The target is the HTH-type transcriptional regulator ybzH from Gammaproteobacteria, possibly represented here by one domain. Its site is largely helical, with adjoining loops and strands, and mixes basic, small polar and nonpolar side chains.

Target sequence: MGENSLAHNGLADGGVGGDEPSKTGRGEAFIVGRMMVDQLKALASDTRLQIMTWLREPDTQFPPQAHGDPVGIGVCVSHIQHKAGLSPSTASTHLAILQRAELVCATRIGKWTYYRRNEPAIEALLDDIRRMV

Starting minibinder, 66 residues: KLDIDFEEFMNGFGEEFYEEFAEENGLDMSFDDFMDAMEDFYDEREAAGEEDDDEALKEFLESLLQ

Every structure and binding outcome below comes from computation, and nothing has been measured.

Initially, binder helix 3 runs past target R100, I97, T93 and R48 to S45 and T47. Helix 1 meets target P88, S89, S92 and R108, while binder D52 and D54 engage target S87. Each trial modifies the running best, beginning with this design.

Trial 1 changes E to M at position 46 in helix 3, where the glutamate hydrogen-bonds to target S45 and T47 and the backbone of target D46 and T47. The edit is worth a look, because it greatly impairs predicted binding. The variant cannot be placed reliably on the target, probably because methionine cannot replace the carboxylate's hydrogen bonds. E46 stays.

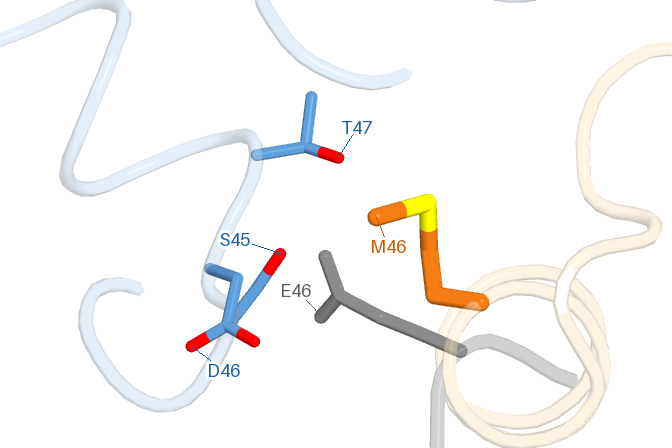
E to M at position 46, with the old side chain gray, the new one orange and target S45, D46 and T47 blue. Dashes in these pictures mark polar contacts in a single prediction; the text counts only contacts that most of the models share.

Trial 2 combines F to L at position 9 in helix 1 with E to Q at position 39 in helix 3. The F9 backbone hydrogen-bonds to target S92, while E39 touches target K41 and I97 and forms salt bridges with R48 and R100. Within the binder, these changes increase predicted affinity. L9 has no persistent contact, and Q39 keeps target I97 while hydrogen-bonding to the K41 backbone. Binder F13 shifts from target A96 to R108, and binder F31 and D40 lose target R100 and K41, respectively. An amide can donate a hydrogen bond where a carboxylate cannot, which may help, but neither edit is isolated. Both enter the running best.

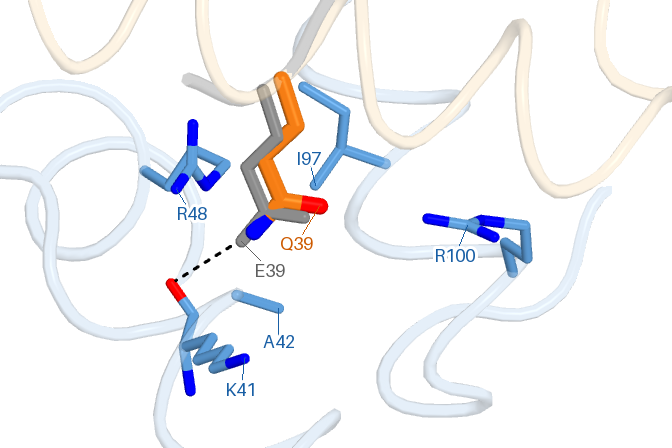
E to Q at position 39, with target K41, R48, I97 and R100.

Trial 3 changes F to D at position 13, a loop residue resting against target R108. No effect on affinity is expected. D13 finds no lasting partner, while binder M10 gains contact with target A96, suggesting that the ring's packing is dispensable or offset. The edit is dropped.

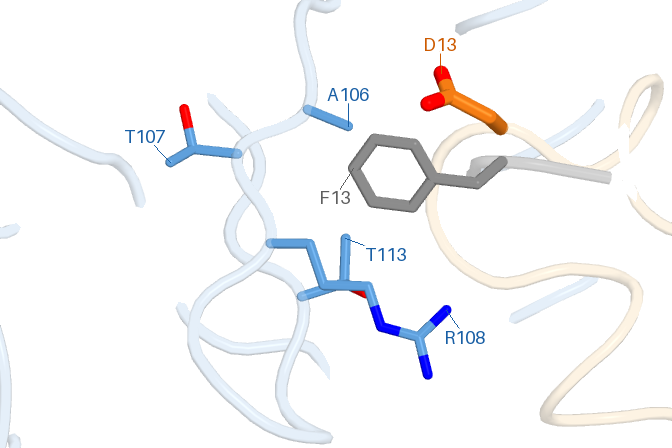
F to D at position 13, with target R108 and T113.

Trial 4 changes N to V at position 11 in helix 1, whose backbone hydrogen-bonds to target T113. The edit is of interest because it hardly moves predicted binding. V11 instead lies against target T113 and Y115, perhaps an even trade of hydrogen bonding for packing. N11 stays.

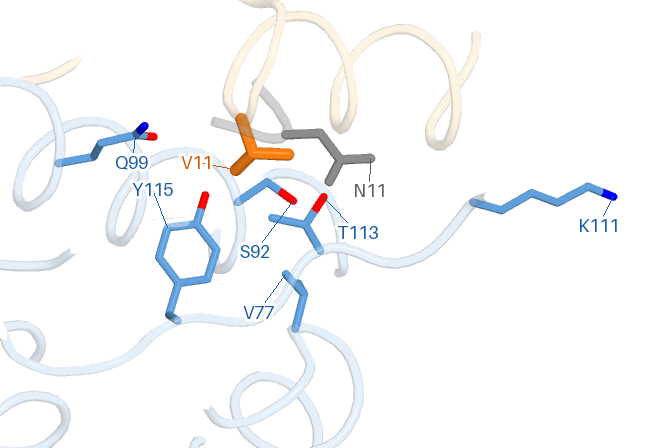
N to V at position 11, with target T113 and Y115.

Trial 5 changes E to G at position 46, where the glutamate hydrogen-bonds along target S45 to T47 and packs against S45 and D46. Within the binder, this change decreases predicted affinity. G46 holds no stable contact and binder Y42 loses its hydrogen bond to target T90, although binder E51 gains bonds to target T47 and H94. As with methionine, the missing carboxylate is the likely cause, and glycine may also loosen the helix. The edit is dropped.

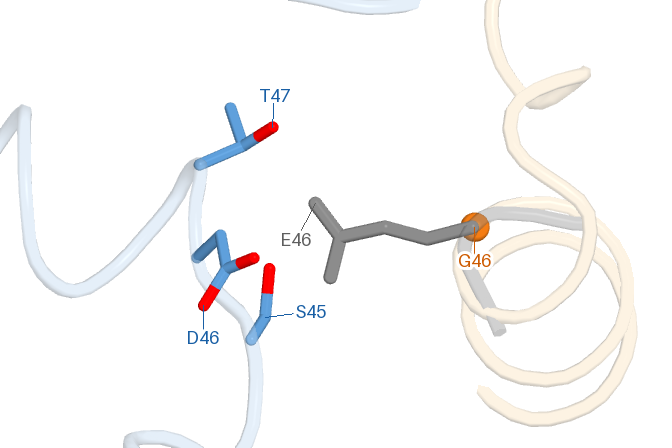
E to G at position 46, with target S45, D46 and T47.

Trial 6 combines M to W at position 35 with Q to M at position 39, both in helix 3. M35 lies against target A96, I97 and R100, while Q39 touches target I97 and bonds to the K41 backbone. The predicted effect on affinity is strongly detrimental. W35 keeps the same partners, and M39 touches target K41 and I97 without the hydrogen bond. Target R100 loses its bond to the binder's D32 backbone and its salt bridge with binder D36, and binder F13 leaves target R108. Tryptophan's bulk, the lost amide or both may be responsible. Neither edit is kept.

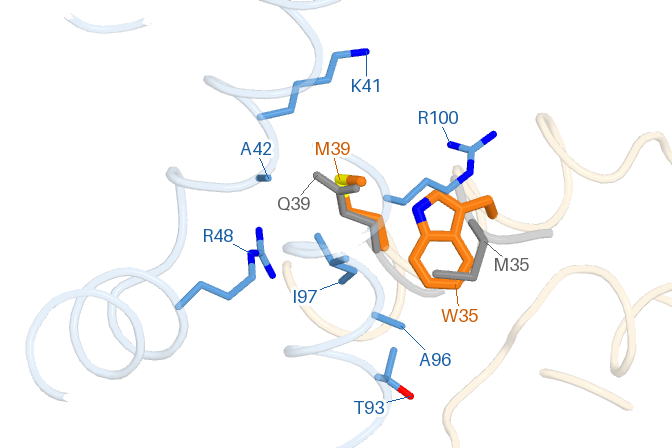
M to W at position 35 and Q to M at position 39, with target K41, A96, I97 and R100.

Trial 7 changes G to M at position 14 in helix 2, where glycine has no consistent target contact. The edit merits attention because it improves predicted binding. M14 settles against target T93 and A96, plausibly covering nonpolar surface that glycine cannot reach. Binder E16 gains a salt bridge with target R108, binder M10 trades packing against target S92 and T93 for a bond from its backbone to S92, and binder E46 stops packing against target D46. M14 joins the running best.

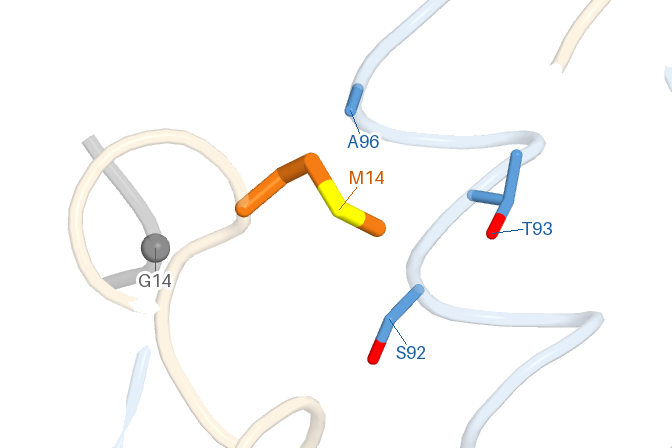
G to M at position 14, with target S92, T93 and A96 and the old binder superimposed on the new pose.

Trial 8 changes G to M at position 12, a loop residue that only grazes target R108, K111, T113 and Y115. Within the binder, this change sharply decreases predicted affinity. No dependable bound arrangement emerges. The loop may lack room for a side chain or need a backbone shape that favors glycine. G12 stays.

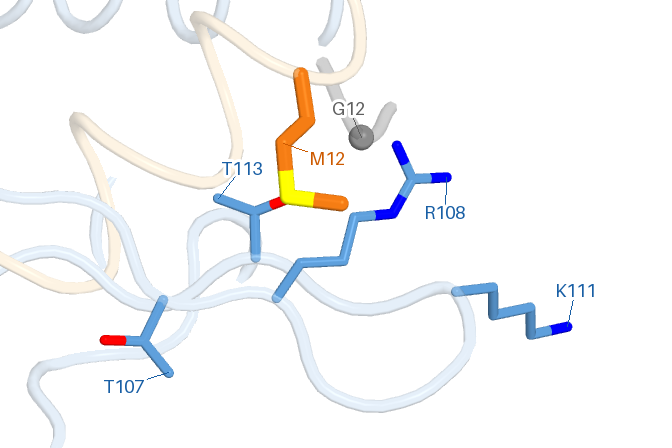
G to M at position 12, with target R108, K111 and T113 and the variant superimposed on the earlier pose.

Trial 9 changes M to F at position 35, which contacts target A96, I97 and R100. The expected effect on affinity is negligible. F35 keeps these partners, the binder's D32 backbone loses its bond to target R100, and binder D52 gains contact with target L86. The patch apparently accepts a phenyl ring without rewarding it. M35 stays.

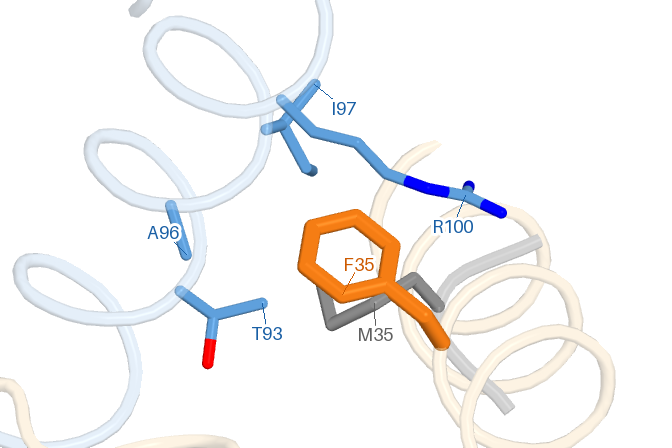
M to F at position 35, with target A96, I97 and R100.

Trial 10 changes M to E at position 10 in helix 1, whose backbone hydrogen-bonds to target S92. The edit is worth noting because it improves modelled binding. E10 keeps that bond and adds packing against target P88, while binder N11 comes against target W112. With no salt bridge from E10, better seating of helix 1 is a plausible explanation. E10 joins the running best.

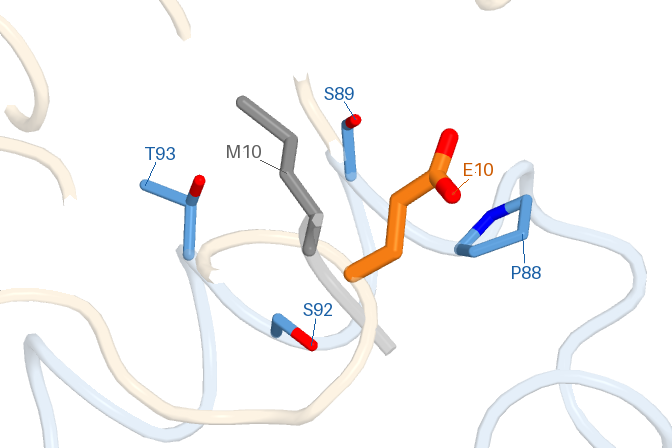
M to E at position 10, with target P88 and S92.

Trial 11 changes E to H at position 15 in helix 2, which has no regular partner on the target. Within the binder, this change leaves predicted affinity about the same. H15 likewise finds none, which probably explains the indifference. E15 stays.

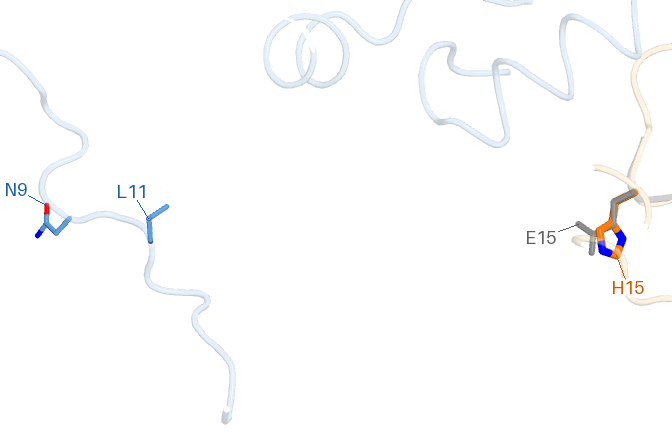
E to H at position 15, with target N9 and L11.

Trial 12 combines N to F at position 11 with D to N at position 52, in the loop after helix 3. N11 touches target W112 and bonds through its backbone to T113. D52 packs against target L86 and T90 and hydrogen-bonds to T90 and the S87 backbone. The computed effect on affinity is detrimental. F11 adds contact with target K111 and a backbone-to-backbone bond with T113, whereas N52 makes only a bond from its backbone to target T90. The backbones of binder E10, G12 and D32 lose bonds to the target, although binder D54 gains one to target S89. Losing the aspartate's contacts may be costly, but the new ring could also contribute. Neither edit is kept.

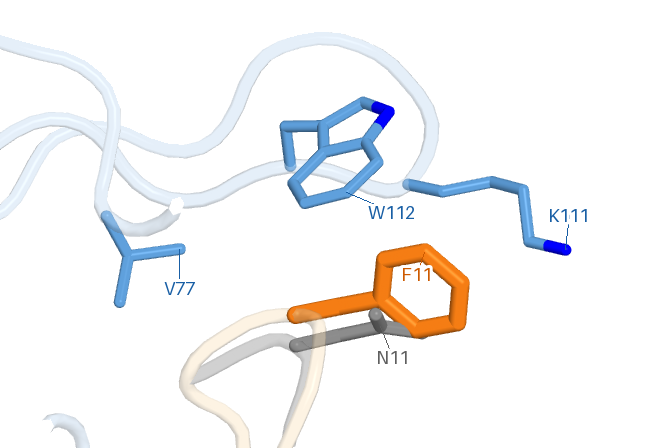
N to F at position 11, with target V77, K111 and W112.

Trial 13 combines F to D at position 13 with F to Y at position 31 in helix 3. F13 rests against target R108 and K111, and F31 has no sustained contact. The pair is worth a look, because it scarcely moves predicted binding. Y31 stays unengaged, while binder D13 and E8 form salt bridges with target R108 in place of binder E16. Binder L9 gains packing against target S92, binder E10 loses its bond there, and binder N11 shifts from target W112 to K111. These exchanges may cancel. Both edits are dropped.

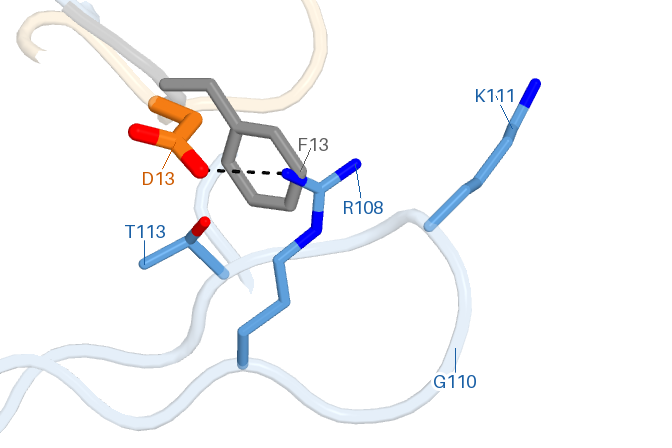
F to D at position 13, with target R108 and K111.

Trial 14 changes only F to Y at position 31, where the ring has no lasting target partner. Within the binder, this change does not appreciably alter predicted affinity. Y31 also lacks one, so the added hydroxyl seems to offer the interface nothing. F31 stays.

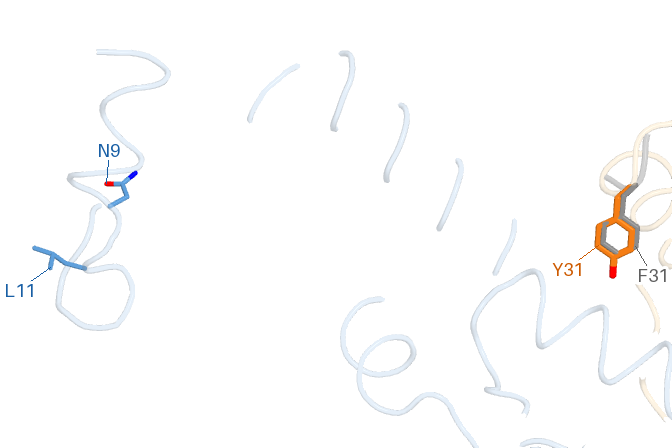
F to Y at position 31, with target N9 and L11.

Trial 15 changes Q to W at position 39, where glutamine touches target I97 and bonds to the K41 backbone. The predicted effect on affinity is detrimental. W39 contacts target K41, A42 and I97 but lacks the hydrogen bond. Binder M35 and E46 lose packing against target I97 and S45, respectively, while binder D52 gains it against target S87. Extra nonpolar contact seems a poor substitute for the amide's bond, and the bulk may disturb helix 3. Q39 stays.

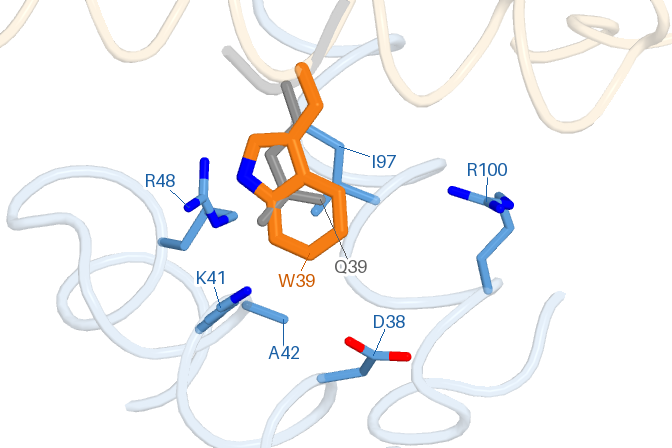
Q to W at position 39, with target K41, A42 and I97.

Trial 16 changes E to M at position 15, where glutamate does not consistently reach the target. The edit is of interest because it leaves modelled binding essentially unmoved. M15 is no more engaged, and together with histidine this suggests a position outside the interface. The edit is dropped.

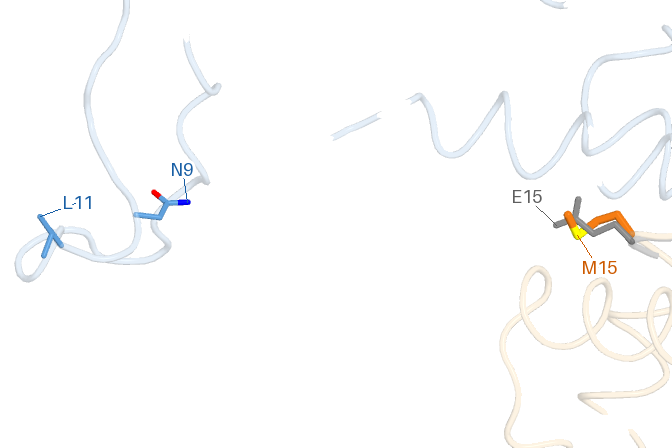
E to M at position 15, with target N9 and L11.

Trial 17 combines N to S at position 11 with F to Y at position 13. N11 touches target W112 and bonds through its backbone to T113, while F13 lies against target R108 and K111. Within the binder, these changes make little difference to predicted affinity. S11 adds contact with target K111 and a backbone-to-backbone bond with T113. Y13 keeps target R108, loses K111 and hydrogen-bonds to the G110 backbone. The contacts do not explain why the added bonds bring no gain. Neither edit is kept.

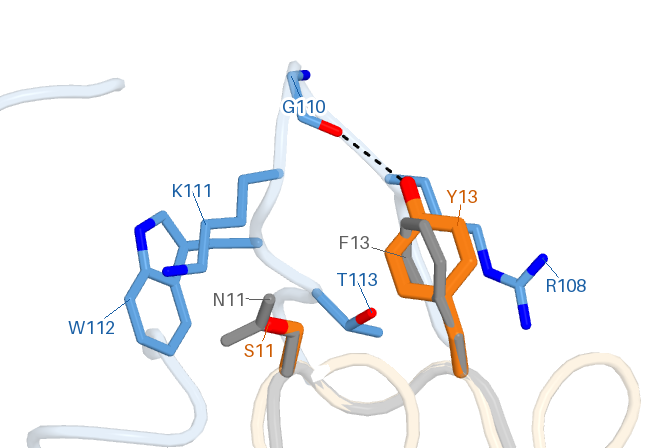
N to S at position 11 and F to Y at position 13, with target R108, G110, K111, W112 and T113.

The overall best is the design from trial 10, which is predicted to bind far better than the start. It carries F to L at position 9, M to E at position 10, G to M at position 14 and E to Q at position 39.

Final sequence: KLDIDFEELENGFMEEFYEEFAEENGLDMSFDDFMDAMQDFYDEREAAGEEDDDEALKEFLESLLQ

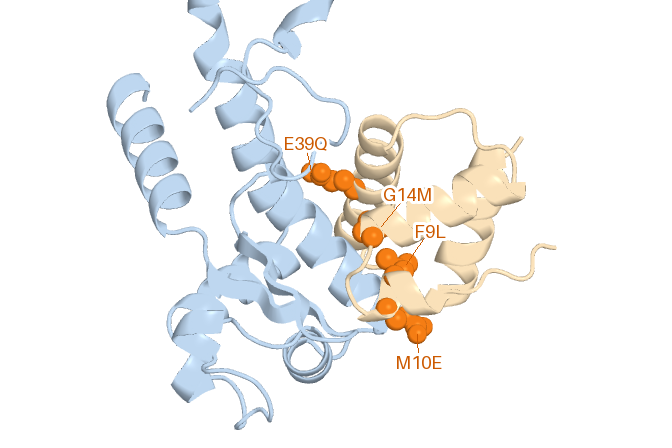
The whole final complex, with the target pale blue, the binder pale orange and side chains that differ from the start as orange spheres.

The predictions favor a binder whose helix 3 combines polar anchors with moderate nonpolar bulk. Position 46 prefers glutamate for hydrogen bonding along target S45 to T47, despite the like charge of target D46. Position 39 favors glutamine, which bonds to the target's K41 backbone, and position 35 accepts methionine or phenylalanine against target A96, I97 and R100. Binder D32 and D36 pair with target R100, binder D43 pairs with target R48, and binder M38 and Y42 cover target T93, although no edit tests these residues. Beyond the helix, binder D52 and D54 hold target S87.

At the other end of the interface, the predictions favor glutamate at position 10 beside target P88, glycine at 12, and methionine at 14 over target T93 and A96. Leucine at 9 touches target S89, but its separate contribution is unknown. Positions 11 and 13 tolerate several side chains, and the edits at 15 and 31 bring no predicted benefit. The predictions argue against removing the carboxylate at 46, placing a long side chain at 12 or installing tryptophan at 39. They also disfavor tryptophan at 35 combined with methionine at 39, and phenylalanine at 11 combined with asparagine at 52.